# A nanobody at the surface of an HNH endonuclease

A tryptophan sits in a loop of the HNH endonuclease from Hyphomicrobiales, offering a binder both a broad aromatic ring and a backbone able to form hydrogen bonds. This enzyme is the target, and the binder is a nanobody.

Target sequence: MPKLRRLRDDAYNRQDGHCWYCGRLMSPADGIDSSRCTAEHLLPQCEGGKDKRDNVVAACWLCNSRRHRRKVPLSPEAYYIHVRALIAEGRWHVRCWMPDRILS

Starting nanobody: QVQLQESGGGLVQPGGSLRLSCAASGSTDSIFIMGWYRQDPGKGRELVALIFRSGVTDYAGSVKGRFTISRDNAKNTVYLEMSSLKPEDTAVYYCNARDLYSVRPEEGFWGQGTQVTVSS

Predicted structure:
């Protein structure tokens, strides 16, 4: 979808290449690795979510895939919280920015 | 272009309550996440509570059940209601605001901080 690809790429650039969920640097969307950039709707299209800047973020394929594989669905915001809690506990599988902990 | 002004800090006895306020001004339509962080001297800032524009919230484990974050969209203001305060809650409390694409809190806007002291 050309419009969704443009929104993904815009989000990627605004996020300085970092995944919205886990904060790791992402690779290009046309790759095959788990860090590759994907589009993520904050409100899903099936719930009335639209292809707009304020509803589309960039997330790595691993985070996107894991959210969608969950038995009990989490919203993007709830999943954001979930992933960062795991990172803070050292239970996330890739090297990531340490969320919500800053030295200055 | 967001300015944040914290208020409501002070000295309180253990078990007491305080309400912190963070008033946002400027380009506030872009704000997606607001939160409270706290800092002891010589240490980094740690998360206390977050609130998304949608109303979804998160809390540090040490404050769950005692602190409540809320927002008043008409006033562009976020509150932290603190109860059952302990000496360990003594810190400078900072408000943080971020747009949708600011993945890390240091990419957002910060207030100047308000001191909370819990002491007999």
């Amino acid at each position: 979808m050309p419009k969704l690809r443009r929104l993904r790429d815009d989000a990627y650039n605004r996020q300085d290449g970092h995944c919205w969920y886990c904060g790791r640097l992402m690779s290009p969307a046309d790759g095959i690795d788990s860090s590759r950039c994907t589009a993520e709707h904050l409100l899903p299209q099936c719930e009335g979510g639209k292809d707009k800047r304020d509803n589309v973020v960039a997330a790595c394929w691993l985070c996107n895939s894991r959210r969608h594989r969950r038995k009990v669905p989490l919203s993007p915001e709830a999943y954001y919280i979930h992933v960062r809690a795991l990172i803070a506990e050292g239970r996330w599988h890739v090297r990531c920015w340490m969320p919500d902990r800053i030295l200055s | 272009q967001v300015q944040l002004q914290e208020s409501g800090g002070g000295l309180v006895q253990p078990g007491g309550s305080l309400r912190l306020s963070c008033a946002a001004s400027g380009s506030t339509d872009s704000i997606f996440i607001m939160g409270w962080y706290r800092q002891d001297p010589g240490k980094g800032r740690e998360l206390v509570a977050l609130i998304f524009r949608s109303g979804v919230t998160d809390y540090a484990g040490s404050v769950k059940g005692r602190f409540t974050i809320s927002r008043d969209n008409a006033k562009n203001t976020v509150y932290l209601e603190m109860s059952s305060l302990k000496p360990e809650d003594t810190a400078v409390y900072y408000c943080n605001a971020r747009d949708l694409y600011s993945v890390r809190p240091e990419e957002g806007f910060w207030g100047q901080g308000t001191q909370v002291t819990v002491s007999s």

All structures and binding outcomes here come from computation, and none has been measured. Residues are numbered sequentially along each chain, without an antibody numbering scheme.

The tryptophan is target Trp20, initially flanked by binder Phe32 in CDR1 and Leu100 in CDR3. In CDR2, binder Phe52 lies against a target helix bearing Glu77, Tyr80 and Ile81. Each trial mutates the working design, the best so far, and is compared with it.

## Around the tryptophan

The first trial, p.Phe32Tyr, is expected to help. Binder Phe32 touches target Trp20 and Leu42. Tyrosine keeps the Leu42 contact and adds a hydrogen bond to target Glu77, so its hydroxyl probably suits this border between nonpolar and acidic surface. Tyr32 enters the working design.

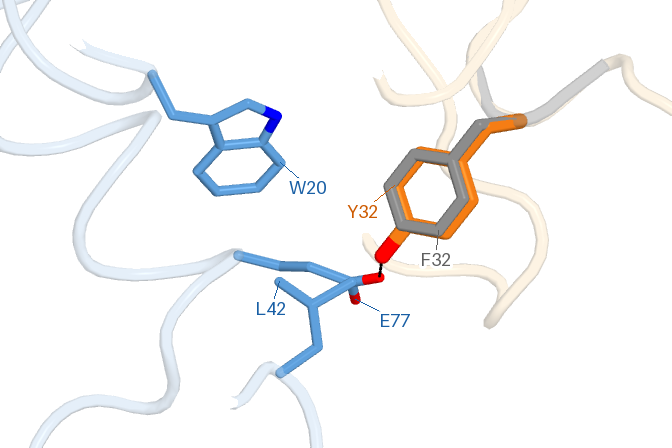
The p.Phe32Tyr site with target Trp20, Leu42 and Glu77, showing the old side chain in gray, the new in orange and target residues in blue. The close-ups each come from a single predicted structure, whose polar contacts are dashed; the text follows the consensus of the predictions, so the two can differ.

With p.Leu100Trp, predicted binding is reduced. Both residues hydrogen-bond through their backbone to target Trp20. The indole gains a bond to the target's Arg53 backbone but loses leucine's packing against Trp20 and Val57. It may be too bulky for this spot, and leucine stays.

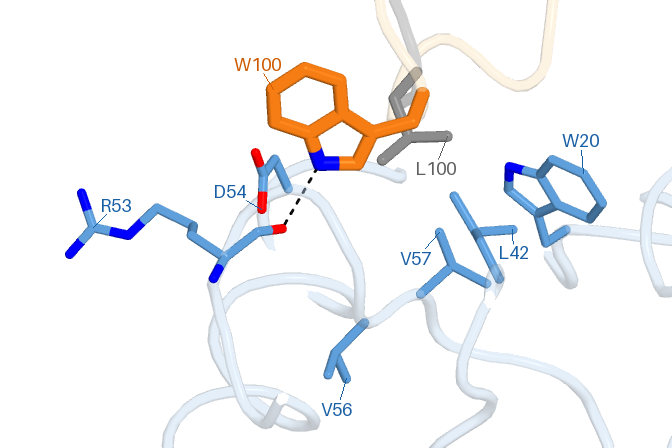
The p.Leu100Trp site among target Trp20, Leu42, Arg53, Asp54 and Val57.

The pair p.Ile33Val + p.Phe52Arg is predicted to bind far worse. Binder Ile33 only grazes target Tyr80, whereas Phe52 covers Glu77, Tyr80 and Ile81 on the helix. Replacing that ring with a charge is a plausible cause, but the variant cannot be placed reliably and the mutations are not separated. Neither is kept.

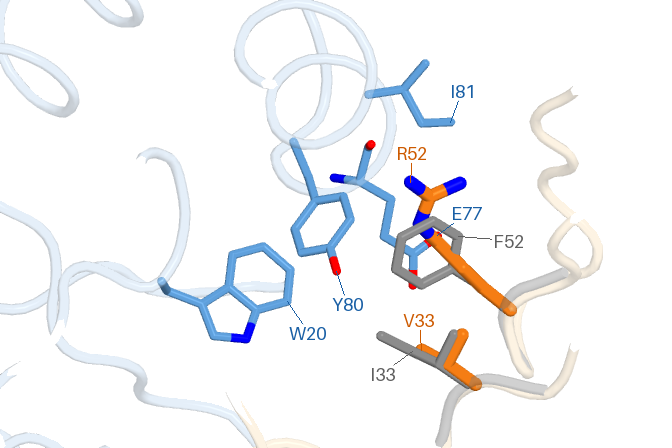
The p.Ile33Val + p.Phe52Arg variant laid onto the earlier pose, with target Trp20, Glu77, Tyr80 and Ile81.

For p.Leu100His + p.Val103Trp, the predicted effect is positive. Binder Val103 touches target Gln15 and His18; tryptophan also reaches Trp20, Gly23 and Trp97 while keeping a backbone bond to Arg84. Binder His100 trades packing against target Trp20 and Val57 for a bond to the Arg53 backbone, and binder Phe52 now meets Trp20. The wider coverage may explain the gain, though this trial cannot divide the credit. Both mutations are carried forward.

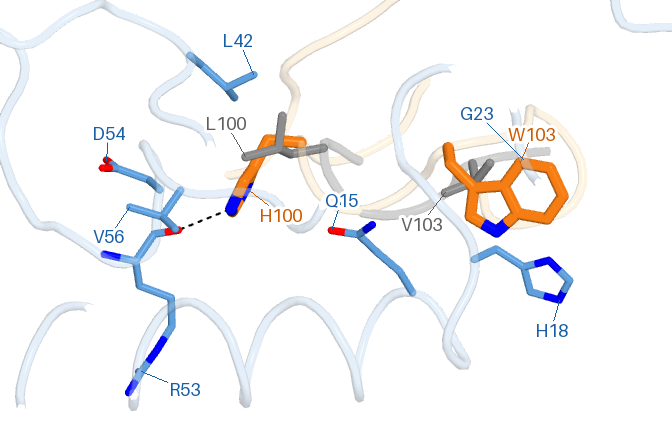
The p.Leu100His + p.Val103Trp sites with target Gln15, His18, Gly23, Leu42, Arg53 and Asp54.

## The periphery and the helix face

After p.Asp29Ser, predicted binding is essentially unchanged. Neither side chain at this CDR1 position makes lasting contact with the target, and the working design retains aspartate.

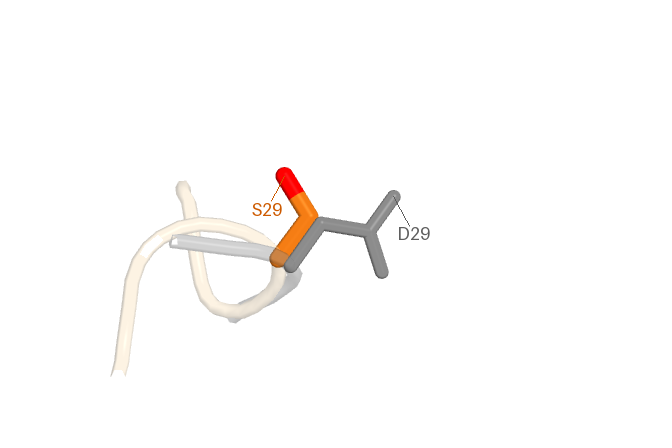
The p.Asp29Ser site, with no target residue near enough to draw.

The variant p.Asp29Ser + p.Asp58Gly is expected to be a stronger binder. Since Ser29 alone makes little difference, the gain probably comes from Gly58. Binder Asp58 rests against target Ile81; glycine hardly reaches it, and binder Leu50 makes contact instead. A leucine is plausibly a better neighbour for isoleucine than a carboxylate is. Both mutations join the working design.

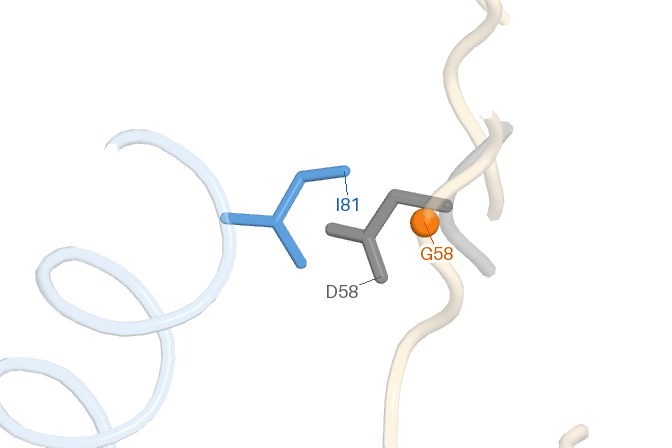
The p.Asp58Gly site beside target Ile81.

The mutation p.Arg98Phe is expected to hurt greatly. Binder Arg98 hydrogen-bonds to target Tyr80, which phenylalanine merely brushes. The backbone of binder Trp103 also loses a bond it makes to Tyr80 in the working design. This tyrosine appears to need polar partners, and arginine stays.

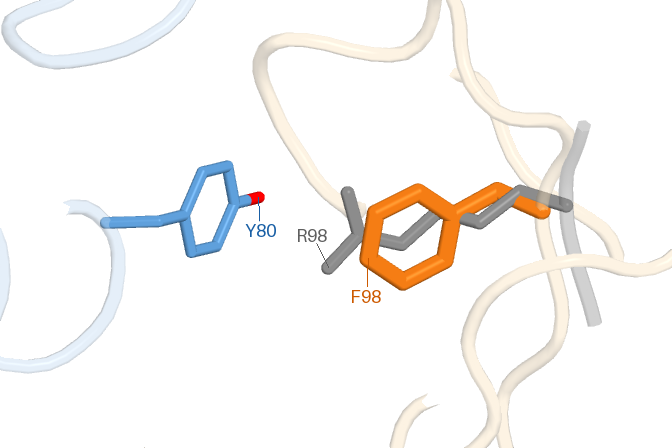
The p.Arg98Phe site beside target Tyr80.

With p.Phe52Gly + p.Gly58Pro, predicted binding is sharply reduced. Glycine removes the ring spanning target Trp20 and the helix, while proline restricts the binder backbone near target Ile81. Either could be damaging, but no dependable bound arrangement emerges to show how. The pair is dropped.

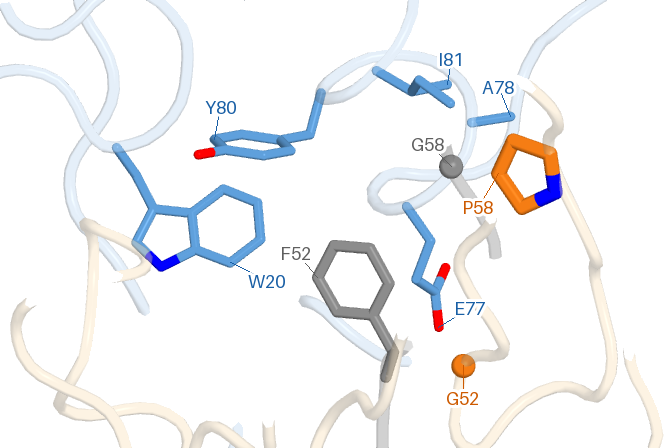
The p.Phe52Gly + p.Gly58Pro sites with target Trp20, Glu77, Ala78, Tyr80 and Ile81.

## Between the loop and the helix

The combination p.His100Ile + p.Trp103Pro is predicted to bind worse. Binder Ile100 touches target Val57 but lacks histidine's bond to the Arg53 backbone. Binder Pro103 meets target Cys19 and Trp20, giving up Gln15, His18, Gly23, Trp97 and the backbone bond to Arg84. The nanobody also shifts, so the loss may have several sources. Neither mutation is kept.

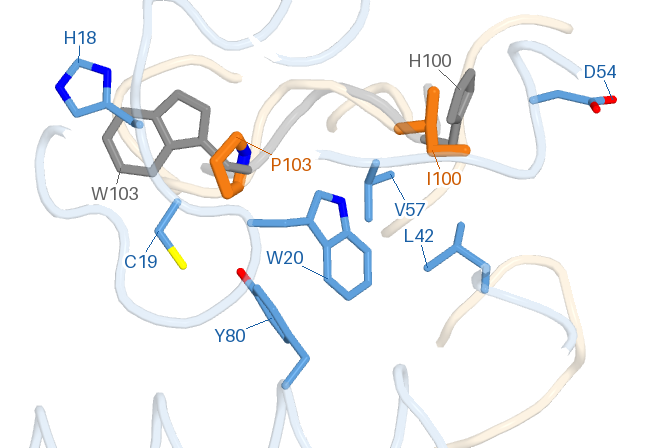
The p.His100Ile + p.Trp103Pro sites with target His18, Cys19, Trp20, Leu42, Val57 and Tyr80.

For p.Phe52Met + p.Gly58Asp, the predicted effect is strongly negative. Methionine still touches target Trp20, Glu77 and Tyr80 but loses Ile81, which again meets binder Asp58. Binder Trp103 also loses its contacts with target Trp20 and Tyr80. The missing ring and the restored carboxylate may both contribute, and the working design stands.

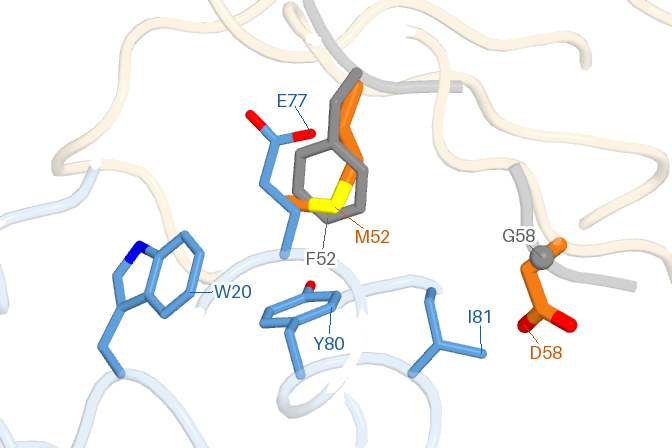
The p.Phe52Met + p.Gly58Asp sites with target Trp20, Glu77, Tyr80 and Ile81.

Alone, p.Phe52Ile is expected to give a much weaker binder. Isoleucine reaches the same helix residues but misses target Trp20, and the nanobody sits differently. Hydrophobicity seems insufficient here, where a flat ring may be needed to bridge loop and helix. Phe52 remains.

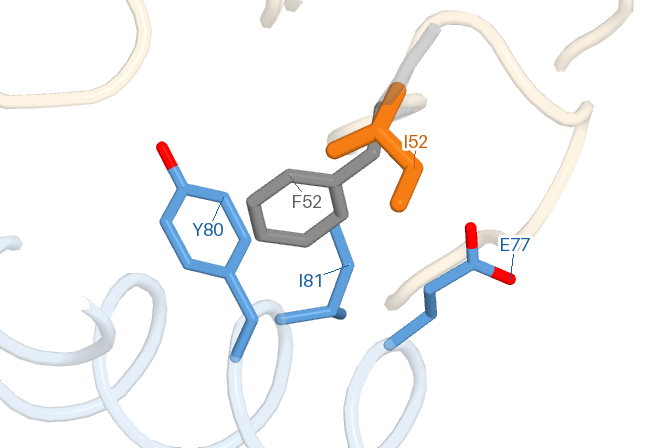
The p.Phe52Ile site with target Glu77, Tyr80 and Ile81, the old binder laid onto the new pose.

The reversal p.Trp103Val is expected to hurt. Valine retains contact with target Gln15 and His18 and the backbone bond to Arg84, but loses Trp20, Gly23 and Trp97, along with hydrogen bonds to Gln15 and Tyr80. This isolates a contribution from binder Trp103, probably owing to its broad indole, and tryptophan is retained.

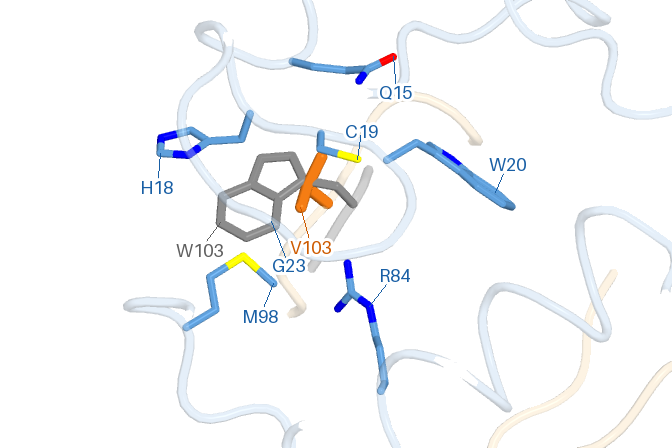
The p.Trp103Val site among target Gln15, His18, Trp20, Gly23 and Arg84.

## The polar rim

With p.Arg104Trp, the nanobody is predicted to bind far worse. Binder Arg104 lies against target Trp97, a pairing that can offer cation–π attraction. The new indole instead meets target His18 and Pro99, and binder Trp103 loses its hold on target Gln15 and His18. The adjacent tryptophans may compete for space. Arginine stays.

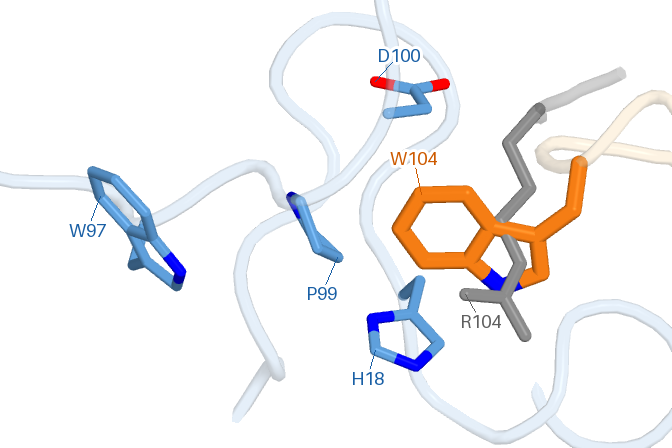
The p.Arg104Trp site with target His18, Trp97, Pro99 and Asp100.

For p.Val56Arg + p.Glu107Lys, predicted binding is reduced. Binder Val56 touches target Glu77; arginine adds a salt bridge to it and a hydrogen bond to target Ser75. Binder Lys107 turns a like-charge encounter with target Asp16 into another salt bridge. These favourable-looking contacts do not explain the result, although binder Phe52 does lose touch with target Trp20. The pair is discarded.

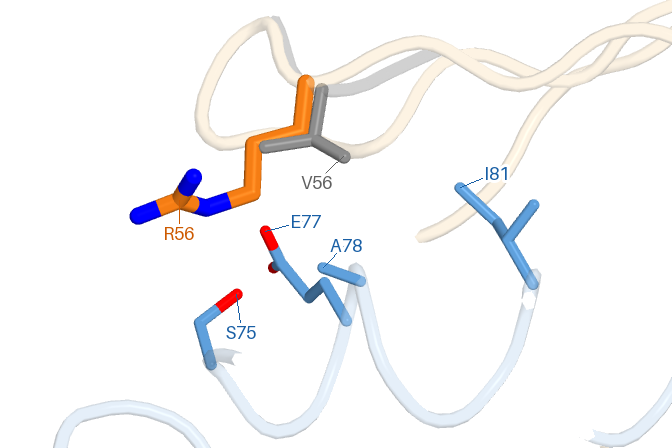
The p.Val56Arg site with target Ser75, Glu77, Ala78 and Ile81.

The predicted effect of p.Tyr32Thr is negative. Binder Tyr32 leans on target Leu42 and hydrogen-bonds to Glu77, whereas threonine finds no stable partner, presumably being too short. The nanobody shifts, and its Trp103 loses bonds to target Gln15 and Arg84. Tyrosine is kept.

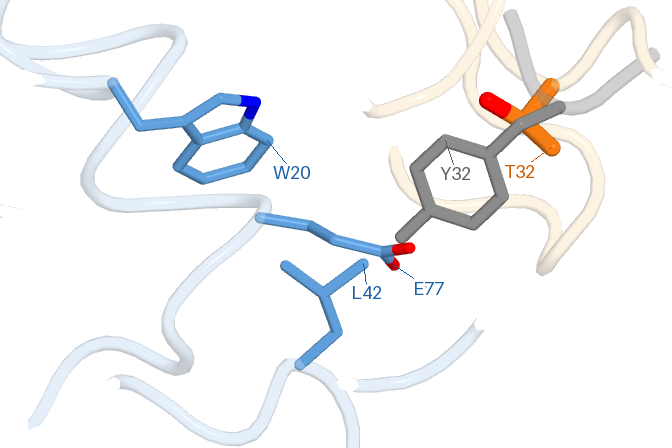
The p.Tyr32Thr site with target Trp20, Leu42 and Glu77.

The variant p.Arg98Ala + p.Tyr101His is expected to be a weaker binder. Alanine forfeits the bond to target Tyr80, as does the backbone of binder Trp103. Binder His101 keeps tyrosine's contacts with target Ala11 and Arg14, adds Gln15 and Val57, and hydrogen-bonds to Arg14 and the target's Val56 backbone. The loss at Tyr80 may outweigh these additions, echoing p.Arg98Phe, but His101 is untested alone. Neither mutation is adopted.

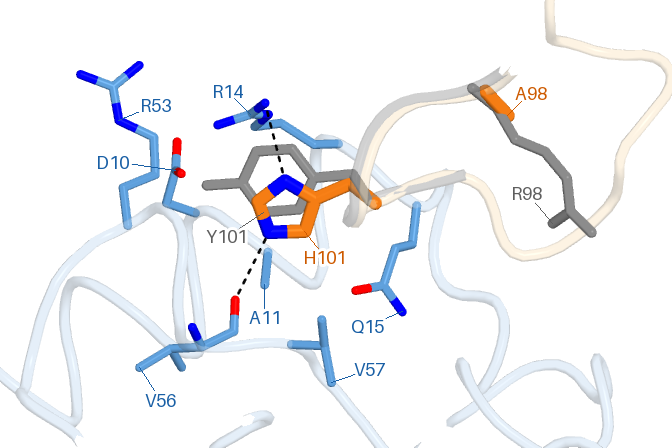
The p.Arg98Ala + p.Tyr101His sites with target Ala11, Arg14, Gln15, Val56 and Val57.

## The whole interface

The best design carries p.Asp29Ser + p.Phe32Tyr + p.Asp58Gly + p.Leu100His + p.Val103Trp. It is predicted to bind far better than the starting nanobody, and its interface is modelled with confidence.

Final sequence: QVQLQESGGGLVQPGGSLRLSCAASGSTSSIYIMGWYRQDPGKGRELVALIFRSGVTGYAGSVKGRFTISRDNAKNTVYLEMSSLKPEDTAVYYCNARDHYSWRPEEGFWGQGTQVTVSS

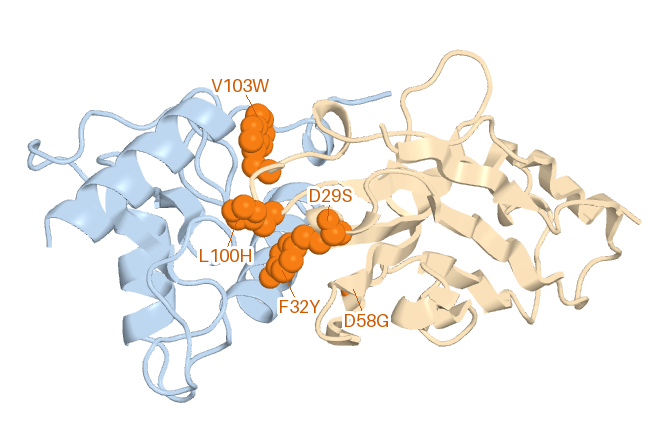
The final complex, with the target pale blue, the binder pale orange and side chains that differ from the start as orange spheres.

The predictions favor aromatic binder residues around target Trp20 and the neighbouring helix: phenylalanine at 52 to bridge the two, tryptophan at 103 to spread across the loop, and tyrosine at 32 to reach both Leu42 and Glu77. They also favor binder arginines at 98, bonding to target Tyr80, and at 104, against target Trp97. At binder position 58, glycine is preferred to aspartate beside target Ile81. Histidine is accommodated at binder position 100, though its own benefit is unproven.

The predictions argue against removing the ring at binder position 52, shortening 32 or 103, giving up the hydrogen bond at 98, or placing tryptophan at 100 or 104. Added salt bridges at the rim do not by themselves ensure better predicted binding.